The target is dATP triphosphohydrolase from Acinetobacter phage SH-Ab 15497.

Target sequence: MDKLNIRDILRAQDVTRWQIVRTKKQSVAEHTFAVQAVLMRLVPLLISTYTAPMKVGFEERLLCECIMGAFWHDIPEVITGDIASPVKRLIRDGGDITPLDDLEKKVDPAFIKCYTAAKPLTLAIIKCADLMEMVYHLNEYGDQRANSHSWRVQHGINNAFHEHIHNCSENFPAFKWDVAHGLLIEMLDPSQETDIDSIVNGI

Starting minibinder: SGIDAEAIADEFLVVRDAYVKENGHEANLRNALKSYLILIDMDDISEDDVEDILDYARQKLKEQQ

Modelled complex:
């Protein structure tokens, strides 16, 4: 198949996430924008490194790769629907996920170019932002009572995020992965939000 | 190859030393080098060149002991 029609890409607004979790439903389009917003902040922080020289334009190229990969990473869901992660894991571990992977790769060549064939660092950063966005969503809209269903899901995703940062710090130690923890803390703190009156009045 | 493996190893070790100072522990040296090469836009060099740089880095670390 050649390229996905633009009308089908726009249906990302209609595909809903979180169908098996007690939280506010979220479209693929809403999730994608939120992941990209996290990436806009995360990438510069990750490369705010020691005093080593950095190739001119490296930050811009890395950010572009991450933004493009994040855009395409869930676009195949306009064809497949949102398949819950535990179901995918079961099929991968106990069966054969190849038919789904093959279908996703046929949806649009940009999914391959921008996401499945992306460099390992790019994929690691996208996954980091993806997990951060999921924790944010459940924190904002899920029941925060201890051991509620959404609280348990949020806790599991938060643990996966910490495991991922650890793995990234082992695999890519030239990048400052602990900044992701700090950014997530900021995302979860409602007192960080800007007072609009301060902006309007010049502060 | 077309690279100056010893010069790259020297530059890499400056970044690595800063990491160790900030974090109080060493990262895996091969992973650290490969991630540094990404940072300076040299992640497309051959594995033989990576090994040459790594050998210089190991030698220089031994000399610092």
């Amino acid at each position: 198949m050649d390229k996905l029609n633009i009308r089908d890409i726009l249906r990302a607004q209609d595909v809903t996430r979180w169908q098996i979790v007690r939280t506010k439903k979220q479209s693929v389009a809403e999730h994608t924008f939120a992941v990209q917003a996290v990436l806009m902040r995360l990438v510069p922080l990750l490369i705010s490194t020691y005093t080593a020289p950095m190739k001119v334009g490296f930050e811009e190229r890395l950010l572009c790769e991450c933004i493009m990969g994040a855009f395409w990473h869930d676009i195949p869901e306009v064809i497949t629907g949102d398949i819950a992660s535990p179901v995918k894991r079961l099929i991968r571990d106990g069966g054969d996920i190849t038919p789904l992977d093959d279908l996703e790769k046929k949806v649009d060549p940009a999914f391959i170019k921008c996401y499945t064939a992306a460099k390992p660092l790019t994929l690691a950063i996208i996954k980091c932002a993806d997990l951060m966005e999921m924790v944010y969503h459940l924190n904002e809209y899920g029941d925060q009572r201890a051991n509620s269903h959404s609280w348990r899901v949020q806790h599991g995703i938060n643990n996966a995020f910490h495991e991922h940062i650890h793995n990234c710090s082992e695999n890519f130690p030239a990048f400052k992965w602990d900044v992701a923890h700090g950014l997530l803390i900021e995302m979860l703190d409602p007192s960080q939000e800007t007072d609009i009156d301060s902006i309007v009045n010049g502060i | 190859s077309g690279i100056d493996a010893e010069a790259i190893a020297d530059e890499f070790l400056v970044v690595r030393d800063a990491y160790v100072k900030e974090n109080g522990h060493e990262a895996n040296l091969r992973n650290a080098l490969k991630s540094y090469l990404i940072l300076i836009d040299m992640d497309d060099i051959s594995e033989d060149d990576v090994e040459d740089i790594l050998d210089y880095a190991r030698q220089k670390l031994k000399e610092q002991q």

Every structure and outcome here is computed rather than measured, with each effect judged by comparing predicted interfaces.

Problem: What does L39M, in the binder's second helix, do to the starting design?

Solution: Computed binding goes down. Leucine rests against the target's M54 and F175, but the variant has no reliable placement, so methionine's contacts are unknown. The starting design remains the incumbent, the best so far.

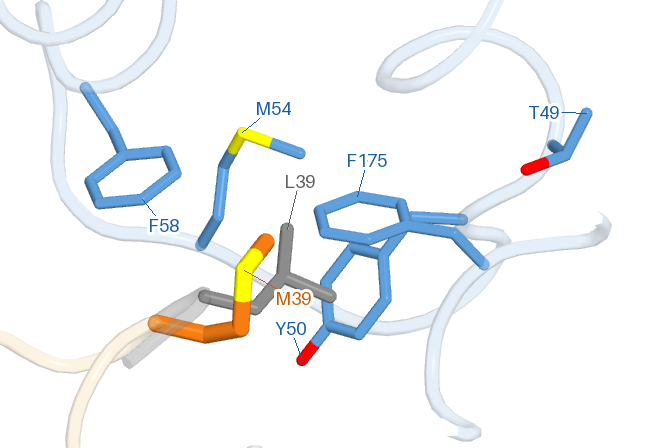
L39M near target M54 and F175, with the old side chain gray, the new one orange and target residues blue. Dashes in these pictures mark polar contacts in a single prediction; the text goes by what most predictions agree on, which may be fewer bonds.

Problem: What about S35W, one turn earlier?

Solution: Computed binding drops. Serine fits against target F172, A174 and F175 and hydrogen-bonds to the A174 backbone. Tryptophan may be too bulky here, though the model is too uncertain to show it.

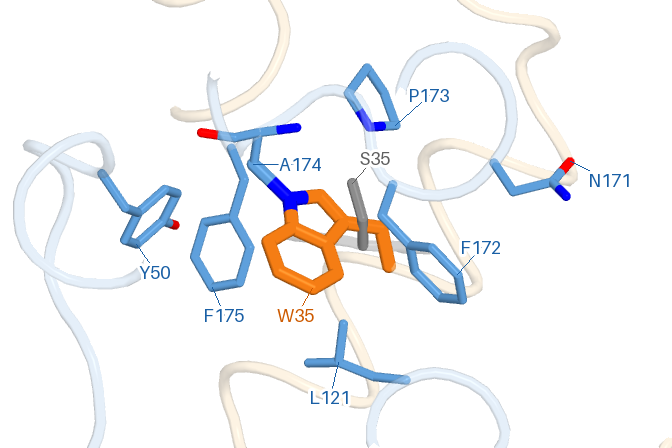
S35W beside target F172, A174 and F175.

Problem: How does Y19F, in the first helix, fare together with S35D?

Solution: Computed binding goes down. Binder Y19 lies against target Y50 and P173. The variant removes its hydroxyl and adds a charge at position 35, and without a dependable structure neither swap can be singled out.

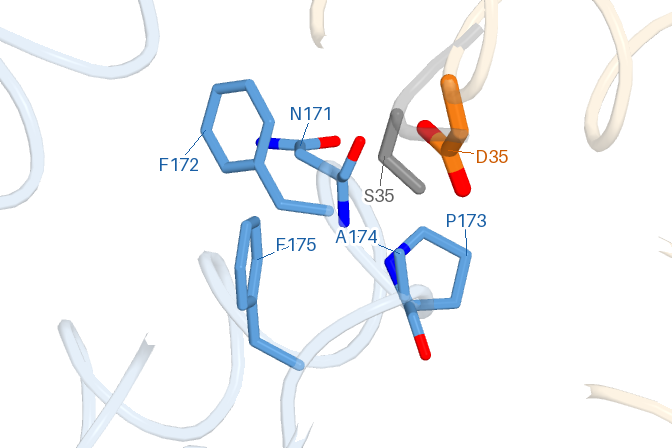
S35D among target F172, P173 and A174.

Problem: What happens with the neighboring swaps A18V and Y19I?

Solution: Computed binding holds about level, and the incumbent stays. Both original residues touch target Y50. Their branched, nonpolar replacements cannot be placed with confidence, so contacts do not explain the tie.

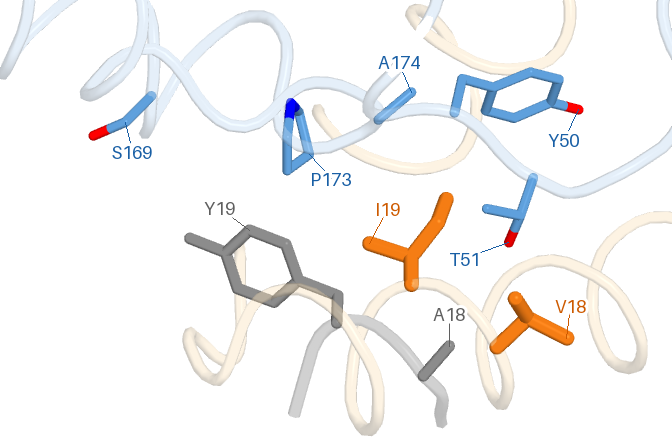
A18V and Y19I near target Y50 and P173.

Problem: What comes of D41E, in a binder loop?

Solution: Computed binding probably goes down. Aspartate touches target K55 and forms a salt bridge with R61. Glutamate keeps the charge, so its extra length may be the trouble, but its position is unresolved.

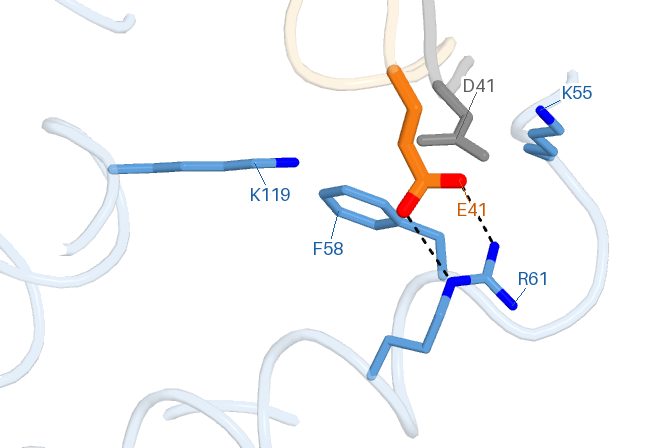
D41E near target K55 and R61.

Problem: How do Y19F and L39M behave as a pair?

Solution: Computed binding falls. The swaps alter residues serving two target patches, Y50 with P173 and M54 with F175. No trustworthy arrangement emerges to show which contacts survive.

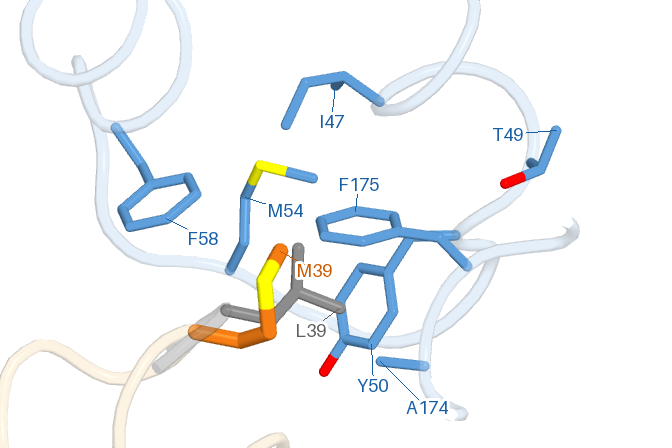
L39M near target M54, F58 and F175.

Problem: And Y19F by itself?

Solution: Computed binding goes down, so this swap may have burdened both pairs that contained it. The variant's contacts are uncertain. Only a hydroxyl is lost, yet isoleucine also lacks one and held level alongside A18V, so the hydroxyl cannot be called essential.

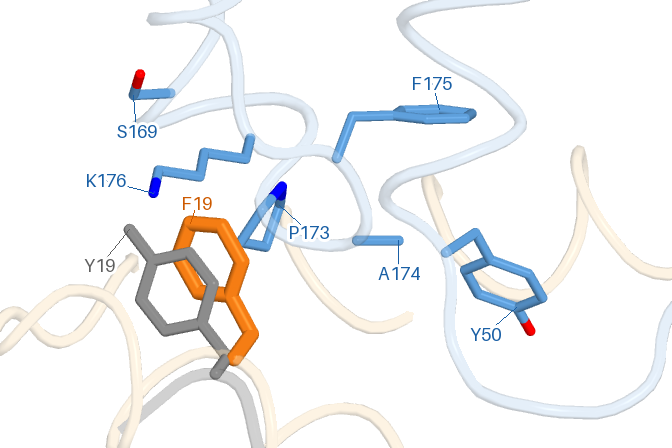
Y19F near target Y50 and P173.

Problem: What does A18M do in the first helix?

Solution: It lowers computed binding, leaving the starting design as incumbent. Alanine's methyl group meets target Y50. A long methionine might fit less easily, but the prediction gives no firm geometry.

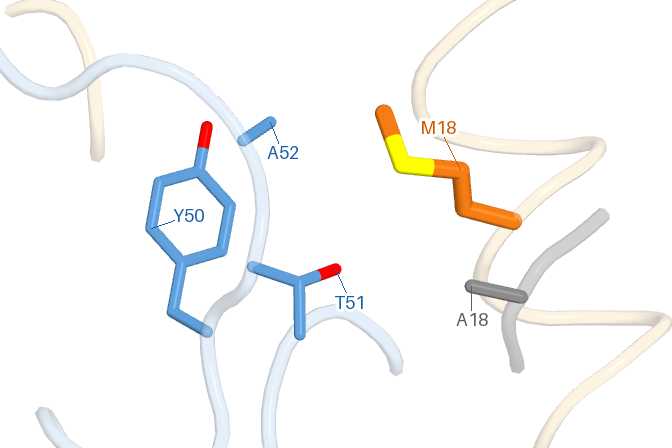
A18M beside target Y50, T51 and A52.

Problem: What follows from A32L with S35D, both in the second helix?

Solution: Computed binding goes up sharply, and this variant becomes the incumbent. Binder A32 only grazed target P173, whereas leucine sits against both P173 and A174, plausibly burying more nonpolar surface. Binder D35 keeps serine's contacts with target F172 and A174, including the hydrogen bond to the backbone, but leaves F175.

Elsewhere, binder L39 gains contact with target Y50 and a backbone-to-backbone hydrogen bond with K55. Binder A18 parts from target Y50, and binder I38 from target F172 and F175. This comparison cannot divide the credit between the swaps.

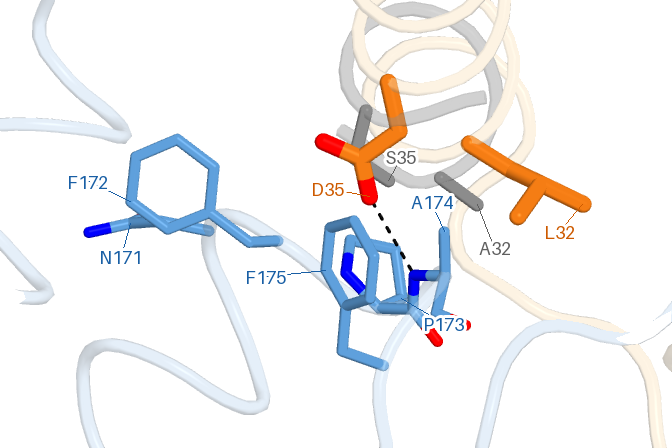
A32L and S35D beside target F172, P173 and A174.

Problem: How does this incumbent respond to E22W, in the first helix?

Solution: Computed binding falls steeply. Glutamate forms a salt bridge with target K176, which neutral tryptophan cannot do. That loss is a likely cause, although the variant has no settled binding position.

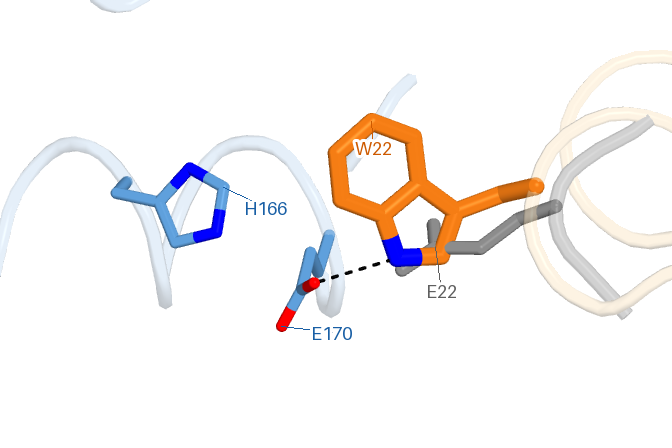
E22W near target H166 and E170, with the old binder laid onto the new pose.

Problem: What about A27M, in the loop between these helices, plus D35M?

Solution: Computed binding goes far down. Binder M27 still touches target P173. Binder M35 spreads across target F172 through F175 but gives up the hydrogen bond to A174. Binder Y19 gains target Y50 and hydrogen bonds to the T51 and A174 backbones, while binder L39 loses target M54. The added contacts apparently fail to repay those losses, though neither swap is tested alone.

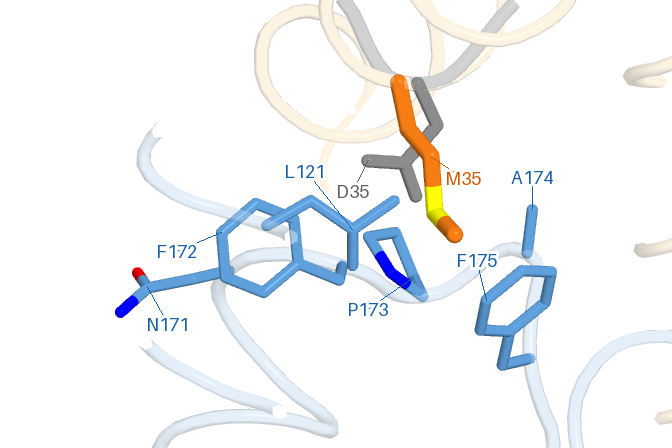
D35M beside target F172, P173, A174 and F175.

Problem: What results from Y19M with E22Y?

Solution: Computed binding declines. Binder position 19 trades target P173 for Y50 and A174, and position 22 trades the K176 salt bridge for contact with target T49 and T51. Binder N23 gains hydrogen bonds to the target backbone at P173 and A174. The missing charge is again a suspect, but Y19M may share the blame.

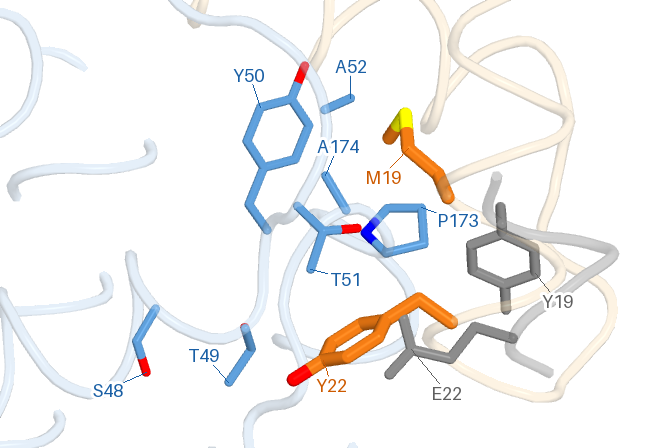
Y19M and E22Y near target T49, Y50, T51 and A174.

Problem: What is the effect of Y36W, in the second helix?

Solution: Computed binding plunges. Tyrosine merely brushes target Y50 and P53, and the variant cannot be positioned reliably. Such light contacts do not explain so large a loss.

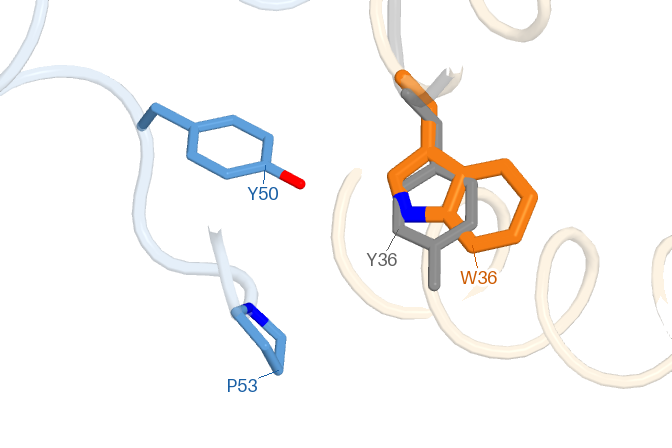
Y36W near target Y50 and P53.

Problem: What if D35S restores the original serine while binder L32 stays?

Solution: Computed binding goes down, so aspartate is kept. Serine still touches target A174 but loses the hydrogen bond and the F172 contact, while binder I38 regains target F172. This isolates a contribution from D35 when L32 is present, perhaps through a better fit to the target loop.

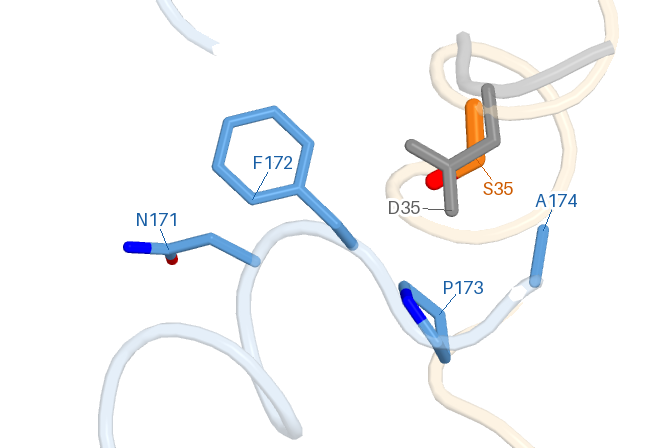
D35S beside target F172 and A174.

Problem: How does L39M fare with binder L32 and D35 in place?

Solution: Computed binding goes up, making this the new incumbent. Methionine keeps leucine's contacts with target Y50, M54, F58 and F175, and the backbone hydrogen bond with K55. Unchanged partners cannot explain the gain. Since the same swap hurt the starting design, its flexible chain may suit this pocket only after the interface has shifted.

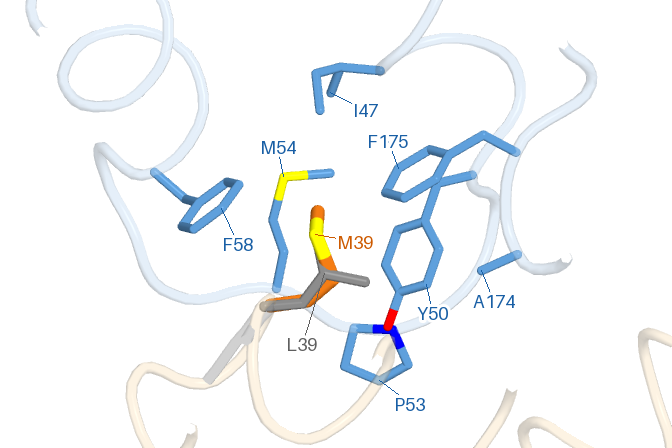
L39M among target Y50, M54, F58 and F175.

Problem: What does I38L do, next door in the helix?

Solution: Computed binding rises, and the swap is kept. Both isomers lie against target F58 and L121, so leucine's different branching may simply fit better. Binder E22 also gains packing against target K176.

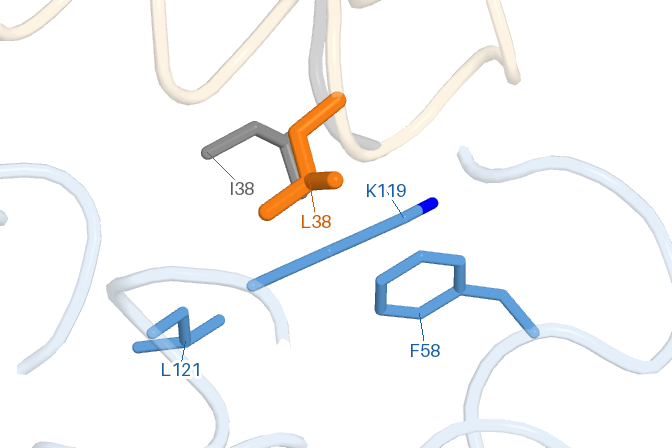
I38L beside target F58, K119 and L121.

The best design overall carries A32L, D35 from the S35D swap, I38L and L39M, and its computed binding is far above that of the start.

Final sequence: SGIDAEAIADEFLVVRDAYVKENGHEANLRNLLKDYLLMIDMDDISEDDVEDILDYARQKLKEQQ

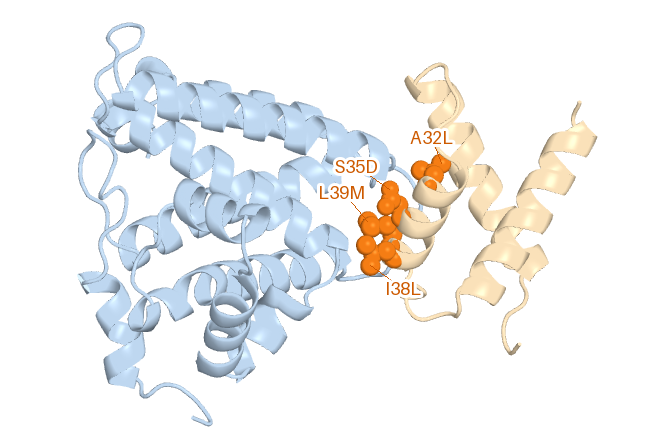
The final complex, with the target pale blue, the binder pale orange and side chains that differ from the start as orange spheres.

Against this target, the predictions favor a second helix with well-fitted nonpolar side chains. Leucine at binder position 32 covers target P173 and A174, and leucine at 38 meets target F58 and L121. Methionine at 39 sits among target Y50, M54, F58 and F175, though it helps only once binder L32 and D35 are present. Alongside L32, position 35 favors aspartate, modelled with a hydrogen bond to the target's A174 backbone.

Around this core, the favored design pairs acidic residues with the target's basic ones: binder E22 with K176, D41 with R61 and D43 with K119. It also keeps binder Y19 and A27 against target P173, binder V15 against target A52, and binder N31 bonded to the target's E170 backbone.

The predictions discourage tryptophan at binder positions 22, 35 and 36, methionine at 18, phenylalanine at 19 and probably glutamate at 41. They also disfavor the variants that trade the salt bridge at 22 or the hydrogen bond at 35 for a bulkier side chain, even when new contacts appear.